Scientist: How does a small protein grip a surface where greasy strand residues and exposed backbone lie among lysines and arginines? That is the problem at this site on a DUF3052 domain-containing protein.

The target sequence is: MQHVEAAPLHQKLGIRSGYTVSLVGAPPGFRQTLGELPENVVLRDGVRSQSNLTLWFARSRTELEERLQRMKVFSKNAGLWIIWPKQTSKLQTDLGQPVVREAGIAAGMVDFKICSIDATWSGLRFTLREKPALPKPARQR

The starting minibinder, 80 residues long, is: MIEFDSPDEAVAYGYRLARDGGGVEEAFEELVRLAMHNMFADVDDEDDPDAPTPEQRREFERERRERLREMFDEYLEAYQ

Structure prediction before any mutation:
Amino acid sequence: MQHVEAAPLHQKLGIRSGYTVSLVGAPPGFRQTLGELPENVVLRDGVRSQSNLTLWFARSRTELEERLQRMKVFSKNAGLWIIWPKQTSKLQTDLGQPVVREAGIAAGMVDFKICSIDATWSGLRFTLREKPALPKPARQR
Amino acid sequence: MIEFDSPDEAVAYGYRLARDGGGVEEAFEELVRLAMHNMFADVDDEDDPDAPTPEQRREFERERRERLREMFDEYLEAYQ
């Protein structure tokens, strides 16, 4: 008997219909972990500009420090998930939520969502906010 | 539950509540509540040592509240 899932992973990650999603360093089988996706979602491997979301599976502090600025630039008008191995996983890592959060904030990003991806991976979503943005005018007459 | 794709969407929502006749402080508290709900809604925290503890969640909220207050005040001034 399968557990009843409250929300599918794509919903937790904020993947919406029509999105282009960049996968950077994703583990084997990650597409199966994602399961069914909304219509017209395109998954692309590698660092890509013009994606709506980037899912970056980081495995070490060294990798995080060396690549964060590039990942930030490529995620400029979008969301960036930094995803790291859970301490309960069999992957050895010097990453954890405090380390990832501190790095993203130090790079000038704002975190706003934590997600358990699966038994192996946790993620923290960031967006680039350098100054206050005006609200979209969609609600103005 | 209202979902946001960014912290600015939460703050803009709070600004609209205040503008539309809600009290300013009440609107701020509601945007904080929603932002914290959005932050933690998808944490599976059973037996996961990376899941935030209750103490860490309170620290998270305190730090976020300061940031959200700054952003909210700037929205109030910008959209008078």
């Amino acid at each position: 008997m399968q557990h009843v899932e409250a929300a599918p992973l794509h919903q937790k990650l904020g993947i919406r219909s029509g999105y282009t999603v960049s996968l950077v360093g994703a583990p084997p089988g990650f597409r199966q972990t994602l399961g069914e996706l909304p219509e017209n979602v395109v998954l692309r491997d590698g660092v890509r500009s013009q994606s709506n979301l980037t899912l970056w599976f980081a495995r070490s502090r060294t990798e995080l420090e060396e690549r964060l600025q590039r990942m930030k630039v490529f995620s400029k008008n979008a969301g960036l998930w930094i995803i790291w191995p859970k301490q309960t996983s069999k992957l050895q890592t010097d990453l954890g939520q405090p380390v990832v959060r501190e790095a993203g904030i130090a790079a000038g990003m704002v975190d706003f969502k934590i997600c358990s991806i699966d038994a192996t991976w946790s993620g923290l979503r960031f967006t680039l906010r350098e100054k206050p943005a005006l609200p979209k005018p969609a609600r103005q007459r | 539950m209202i979902e946001f794709d960014s912290p600015d969407e939460a703050v803009a929502y709070g600004y609209r509540l205040a503008r539309d006749g809600g009290g300013v402080e009440e609107a701020f508290e509601e945007l904080v509540r929603l932002a914290m709900h959005n932050m933690f809604a998808d944490v599976d925290d059973e037996d996961d040592p990376d899941a935030p503890t209750p103490e860490q969640r309170r620290e998270f909220e305190r730090e976020r509240r300061e940031r959200l207050r700054e952003m909210f005040d700037e929205y109030l001034e910008a959209y008078q």

Colleague: It has to cover the nonpolar patches while giving nearby polar groups partners or access to water. All the structures and binding effects we discuss are computed, not measured. Each round makes swaps in the reference, meaning the best binder so far.

Scientist: What does M39L do in helix 2?

Colleague: Predicted binding is much weaker. Met39 lies against target Phe112, Lys113 and Ile114, and forms a backbone hydrogen bond with Ile114. Branched leucine may fit this strand less well than flexible methionine, but the variant has no reliable pose to confirm that.

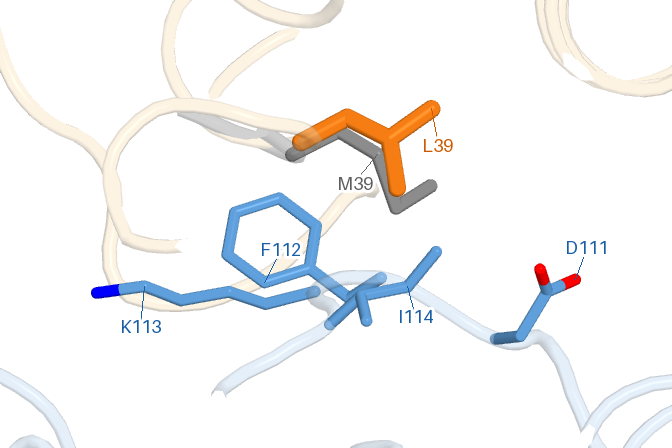
M39L near target Phe112, Lys113 and Ile114, with the old side chain gray, the new one orange and target residues blue. The close-ups each come from a single predicted structure, whose polar contacts are dashed; the text goes by what most predictions agree on, which may be fewer bonds.

Scientist: And E63L, in helix 3?

Colleague: It ranks lower. Glu63 forms a salt bridge with target Arg101, which leucine only grazes. Losing the charge pair probably explains the drop.

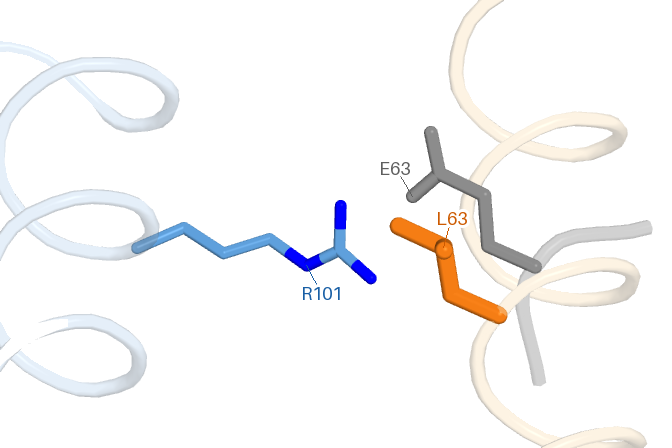
E63L beside target Arg101.

Scientist: What about E63Y together with R64V?

Colleague: That pair ranks far lower. Tyr63 trades the salt bridge for contact with target Val110, while Val64 loses arginine's hydrogen bond to the target's Asp111 backbone. Binder Pro7, Phe40 and Asp48 also lose packing, so the cost may be spread widely.

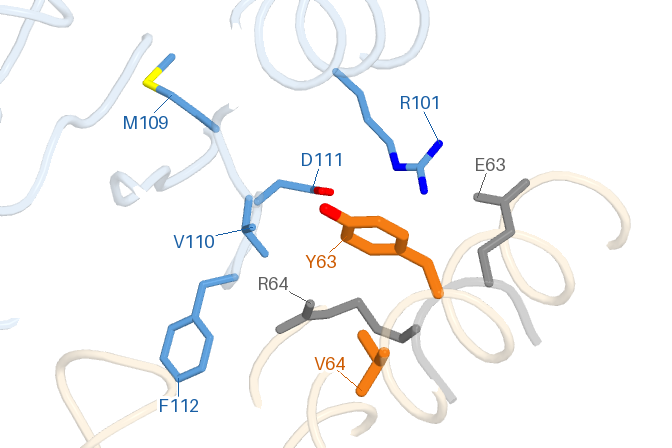
E63Y and R64V with target Arg101, Val110 and Asp111.

Scientist: How do R16I in helix 1 and Y79W in helix 3 fare?

Colleague: Predicted binding is essentially unchanged. Binder Ile16 gains contact with target Pro135. Trp79 spreads across target Ala133, Leu134 and Pro135 but lacks tyrosine's hydrogen bond to the Pro135 backbone. Gains and losses may cancel, and neither swap is kept.

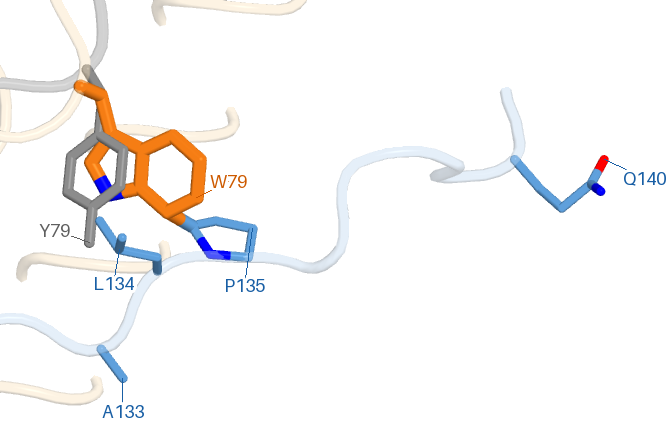
Y79W with target Ala133, Leu134 and Pro135.

Scientist: What happens with P49D, in the loop after helix 2?

Colleague: It ranks about level. Pro49 rests on target Gln87 and Thr88. In a shifted pose, Asp49 instead meets target Lys86 and hydrogen-bonds to the Gln87 backbone. It looks like an even trade, and the starting design remains the reference.

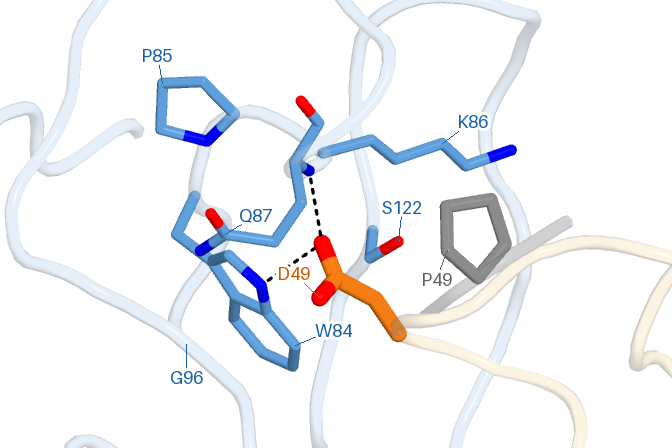
P49D near target Lys86 and Gln87, with the old binder laid onto the new pose.

Scientist: And D42E with P52V, in that same loop?

Colleague: Predicted binding is weaker. Glu42 still touches target Lys12 and Lys113, but loses aspartate's salt bridge to Lys113 and backbone hydrogen bond with Ser116. Val52 only brushes target Ile114, where proline sits snugly. Either swap could be responsible.

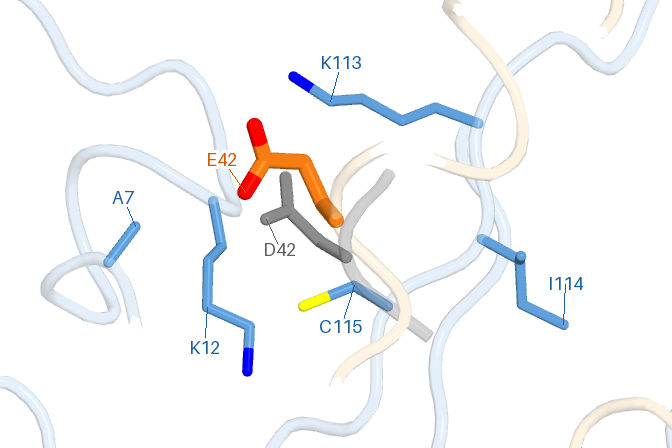
D42E with target Lys12, Lys113 and Cys115.

Scientist: How about D50N in the loop, with F60K in helix 3?

Colleague: Much weaker binding is predicted. Asp50 hydrogen-bonds to target Trp84 and the Gln87 backbone, while Phe60 covers target Arg101 and Ile114. Asparagine replaces an acceptor oxygen with a donor group, and lysine would put a positive charge beside an arginine. Both could hurt, but the variant's pose is too uncertain to tell.

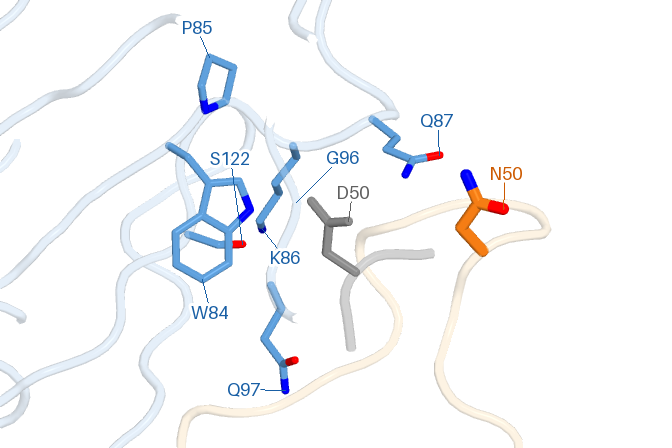
D50N near target Trp84 and Gln87, with the variant laid onto the earlier design's pose.

Scientist: What about D42Q, plus Y75N in helix 3?

Colleague: This ranks lower. Gln42 keeps the backbone bond with target Ser116 and touches Cys115, but leaves Lys113. Binder position 75 moves from target Pro135 to Leu134, and binder Asp8 loses its salt bridge to target Arg129. These effects can't be separated.

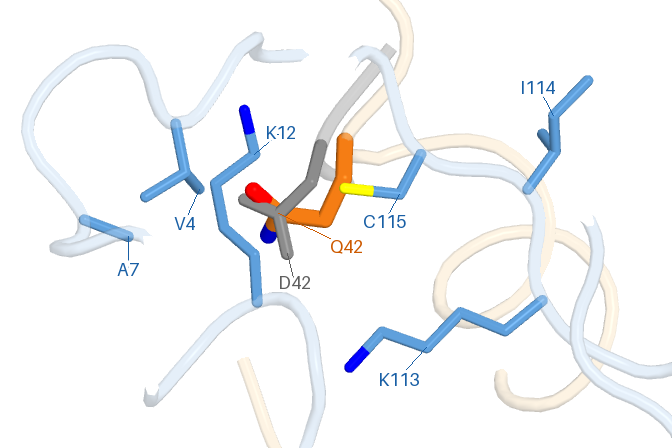
D42Q with target Lys12, Lys113 and Cys115.

Scientist: And F40K in helix 2, alongside F60M?

Colleague: The variant ranks far lower. Both phenylalanines lie against target Ile114, and Phe60 also meets Arg101. Removing both rings probably strips cover from that nonpolar patch, though no dependable pose shows where the replacements go.

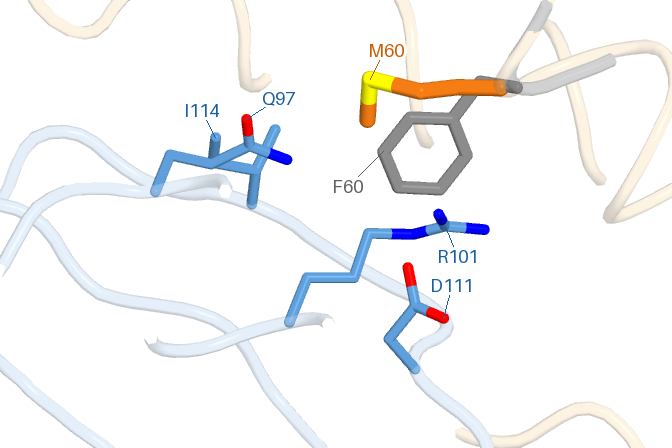
F60M with target Arg101 and Ile114.

Scientist: What comes of D42N with M71W in helix 3?

Colleague: Predicted binding is stronger, and this becomes the reference. Met71 has no lasting contact with the target, whereas the broad tryptophan ring reaches target Val110 and Arg129. Asn42 gives up the salt bridge to target Lys113, touches Lys12 and Cys115, and keeps the backbone bond with Ser116. Binder Glu3 now pairs with Lys113, and binder Phe4 hydrogen-bonds to it through the backbone, although Phe60 loosens from target Arg101. The added packing plausibly helps, but the credit belongs to the pair.

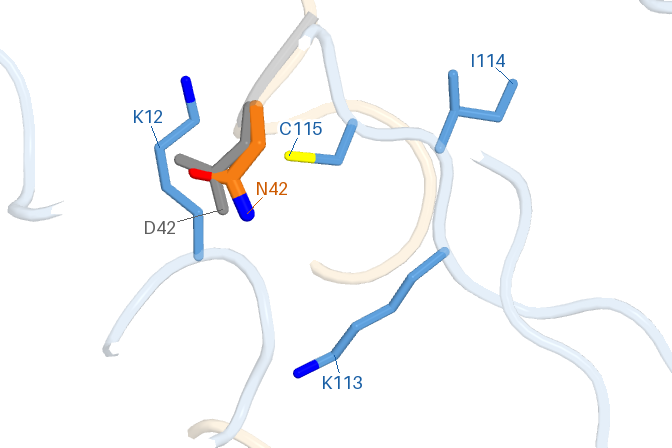
D42N with target Lys12, Lys113 and Cys115.

Scientist: From there, what do N42G, P52M and R64N do?

Colleague: Together they rank lower. Gly42 retains the backbone bond with target Ser116 but has no side chain to lay against Lys12 and Cys115. Met52 gains contact with target Gln97. Asn64 loses both the salt bridge and the hydrogen bond that arginine makes with target Asp111 in this reference. The losses seem to outweigh the gain.

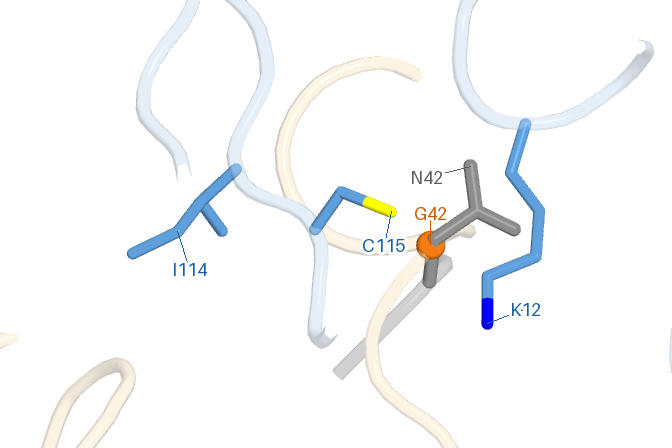
N42G with target Lys12, Ile114 and Cys115.

Scientist: And P7A alone, in helix 1?

Colleague: Weaker binding is predicted. The proline ring nestles against target Val110, Phe112 and Thr127, which alanine only skims. Binder Phe4 also loses its bond to target Lys113. Alanine is probably too small to fill that space.

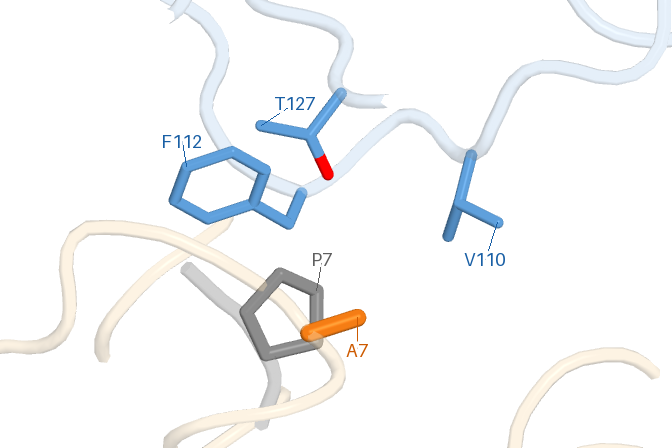
P7A with target Val110, Phe112 and Thr127.

Scientist: What about D8N and Y15H in helix 1, with F40L?

Colleague: That set ranks far lower. Asn8 hydrogen-bonds to the target backbone at Leu128 and Glu130 but cannot form aspartate's salt bridge with Arg129. His15 loses tyrosine's contact with target Pro135, and Leu40 hardly reaches target Ile114. Both variants that replace Phe40 fare poorly, which suggests that its ring matters, though neither changes it alone.

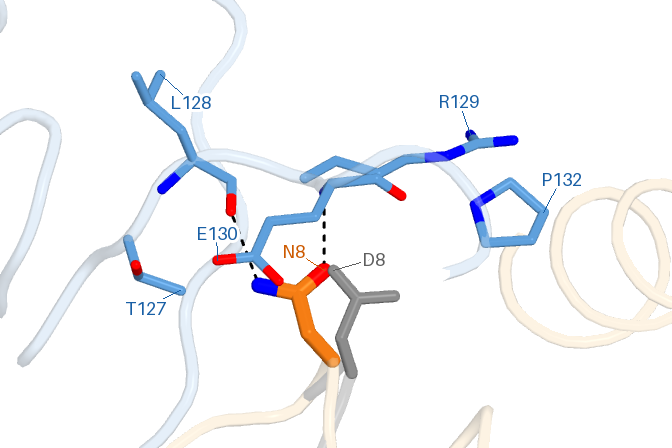
D8N with target Leu128, Arg129 and Glu130.

Scientist: How does W71F compare?

Colleague: Predicted binding is far weaker. Phe71 touches target Arg129 and Pro132 but no longer Val110, and binder Pro7 loses Val110 too. This single swap shows that the predictions prefer tryptophan to phenylalanine here, probably because the larger ring spans Val110 and Arg129 in this pose.

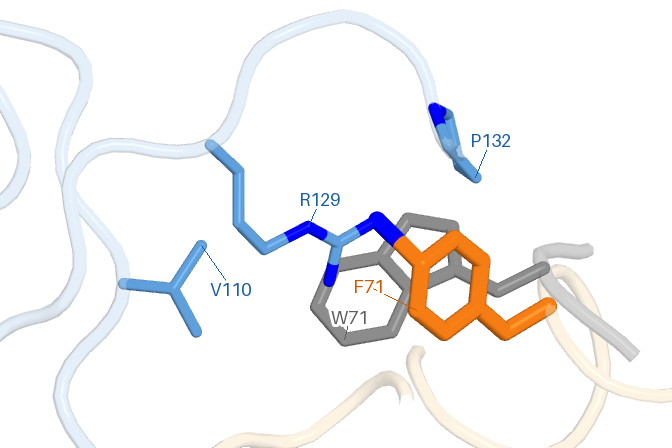
W71F with target Val110, Arg129 and Pro132.

Scientist: And F60W?

Colleague: It ranks higher and is carried forward as the reference. By this point Phe60 only grazes target Arg101 and Asp111, while Trp60 settles against Gln97, Arg101 and Ile114. Binder Met39, Pro49 and Asp50 gain packing too, though Glu3 loses its salt bridge. The larger ring appears to fill a gap between the target's helix and strand.

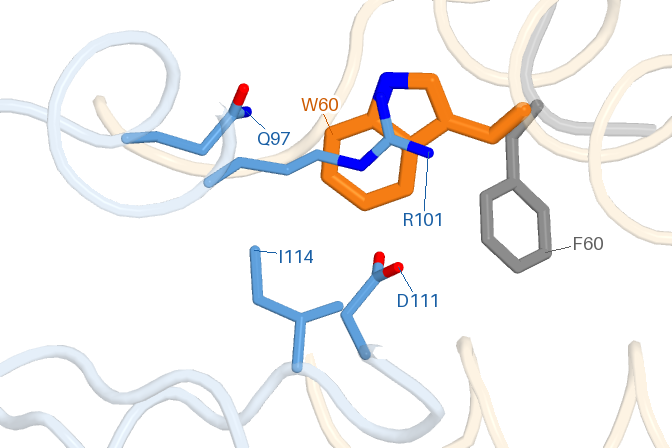
F60W with target Gln97, Arg101 and Ile114.

Scientist: What happens with R64V, E74P and Y79K, all in helix 3?

Colleague: Binding is predicted to be much weaker. None of the new residues holds a stable contact with the target. Gone are Arg64's bonds to target Asp111, Glu74's salt bridge to Arg129, and Tyr79's packing against Leu134 and Pro135. The pose moves and Trp60 leaves target Ile114. Proline lacks a backbone NH, so it may also distort the helix.

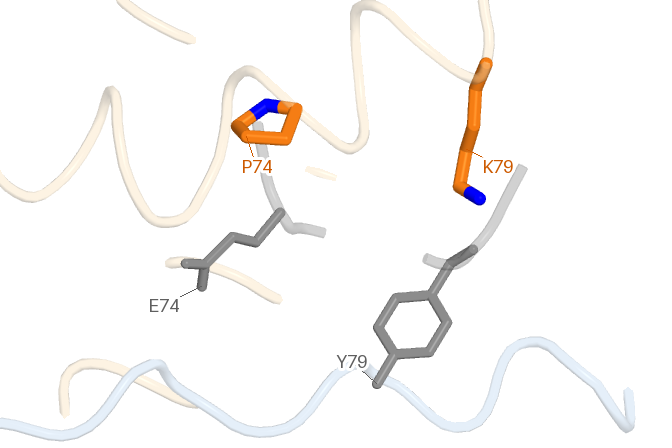
Y79K and E74P, with the old binder laid onto the new pose and no target residue close enough to be drawn.

Scientist: And N42L, with Q56Y and R64F in helix 3?

Colleague: They rank far lower. Leu42 keeps contact with target Lys12 but loses Cys115 and the backbone bond with Ser116. Tyr56 adds hydrogen bonds to target Gln97 and Asp111, while Phe64 gives up Asp111 and only brushes Phe112. In the altered pose, binder Asp48 also loses its bond to Ser116, so a loosened loop may cost more than tyrosine adds.

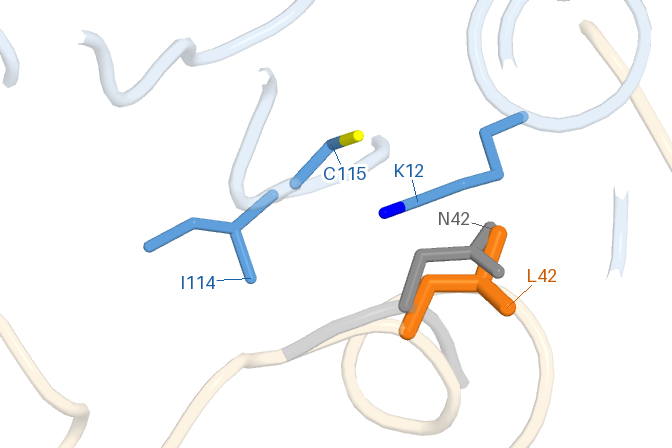
N42L with target Lys12, Ile114 and Cys115.

Scientist: What about I2P near the binder's N terminus, with R64Y and R67V in helix 3?

Colleague: Stronger binding is predicted, and all three enter the reference. Position 2 has no lasting target contact either way. Tyr64 trades the bonds with target Asp111 for packing against Phe112, and Val67 sits against target Val110 and Arg129, where arginine only grazes Val110. As the binder repositions, Trp60 reaches target Leu124, Trp71 leaves Val110, and binder Glu70 replaces Asp8 as the charge partner of Arg129. Removing two positive charges near a basic surface may help. Still, every other variant lacking Arg64 ranks lower, so the benefit may depend on this particular combination.

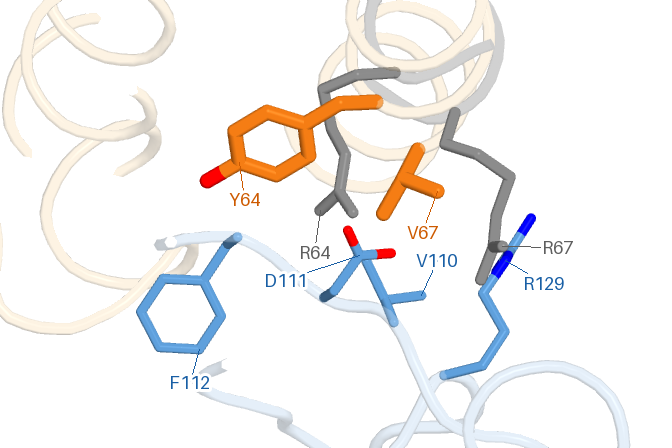
R64Y and R67V with target Val110, Asp111, Phe112 and Arg129.

Scientist: How do N42H, D50Y and Q56L fare?

Colleague: That variant ranks far lower. His42 keeps asparagine's contacts, but Leu56 loses glutamine's hydrogen bond to target Gln97. Asp50 sits in a hydrogen-bond network with target Trp84, Gln97 and Ser122, whereas bulky Tyr50 merely leans on Gln87. Losing that network is a likely cause, although the swap isn't isolated.

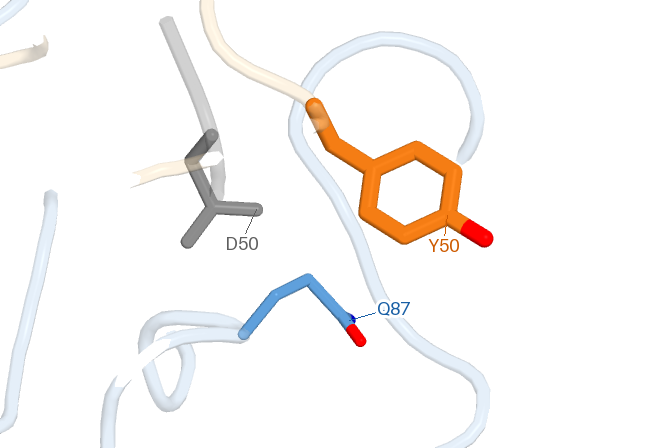
D50Y near target Gln87, with the old binder laid onto the new pose.

Scientist: Which design is best overall?

Colleague: The one carrying I2P, D42N, F60W, R64Y, R67V and M71W. It ranks far higher than the start, and its interface is predicted with confidence.

Its sequence is: MPEFDSPDEAVAYGYRLARDGGGVEEAFEELVRLAMHNMFANVDDEDDPDAPTPEQRREWEREYREVLREWFDEYLEAYQ

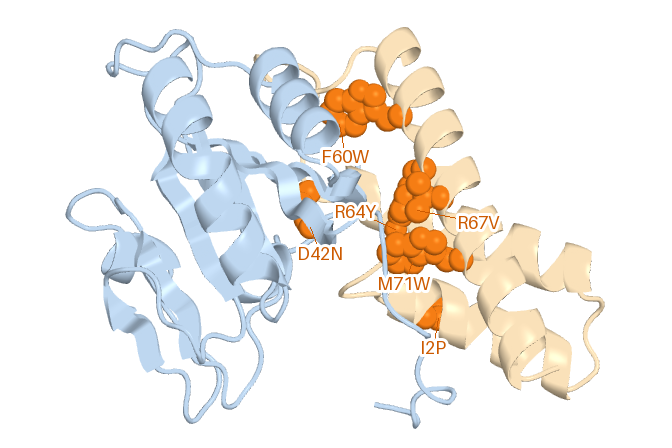
The whole final complex, with the target pale blue, the binder pale orange and the side chains that differ from the start as orange spheres.

Scientist: So what does this target want from a binder?

Colleague: The predictions favor close nonpolar cover over and around the target strand bearing Val110, Phe112 and Ile114. Single swaps support a proline ring at binder position 7, flexible methionine at 39, large tryptophans at 60 and 71, and glutamate at 63 to pair with target Arg101. Tyr64 and Val67 extend that cover, though their support comes from a combined change.

The favored loop has backbone pairing with target Ser116 at position 42, where asparagine fits, and a small hydrogen-bonding aspartate at 50. Around the edges, acidic binder residues meet the target's lysines and arginines, and Tyr79 lies along target Leu134 and Pro135. The predictions disfavor shrinking the side chains at 7 and 71, branching at 39 and removing the charge at 63. Less directly, they also argue against lysine at 40 or 60, bulk at 50 and proline at 74 within helix 3.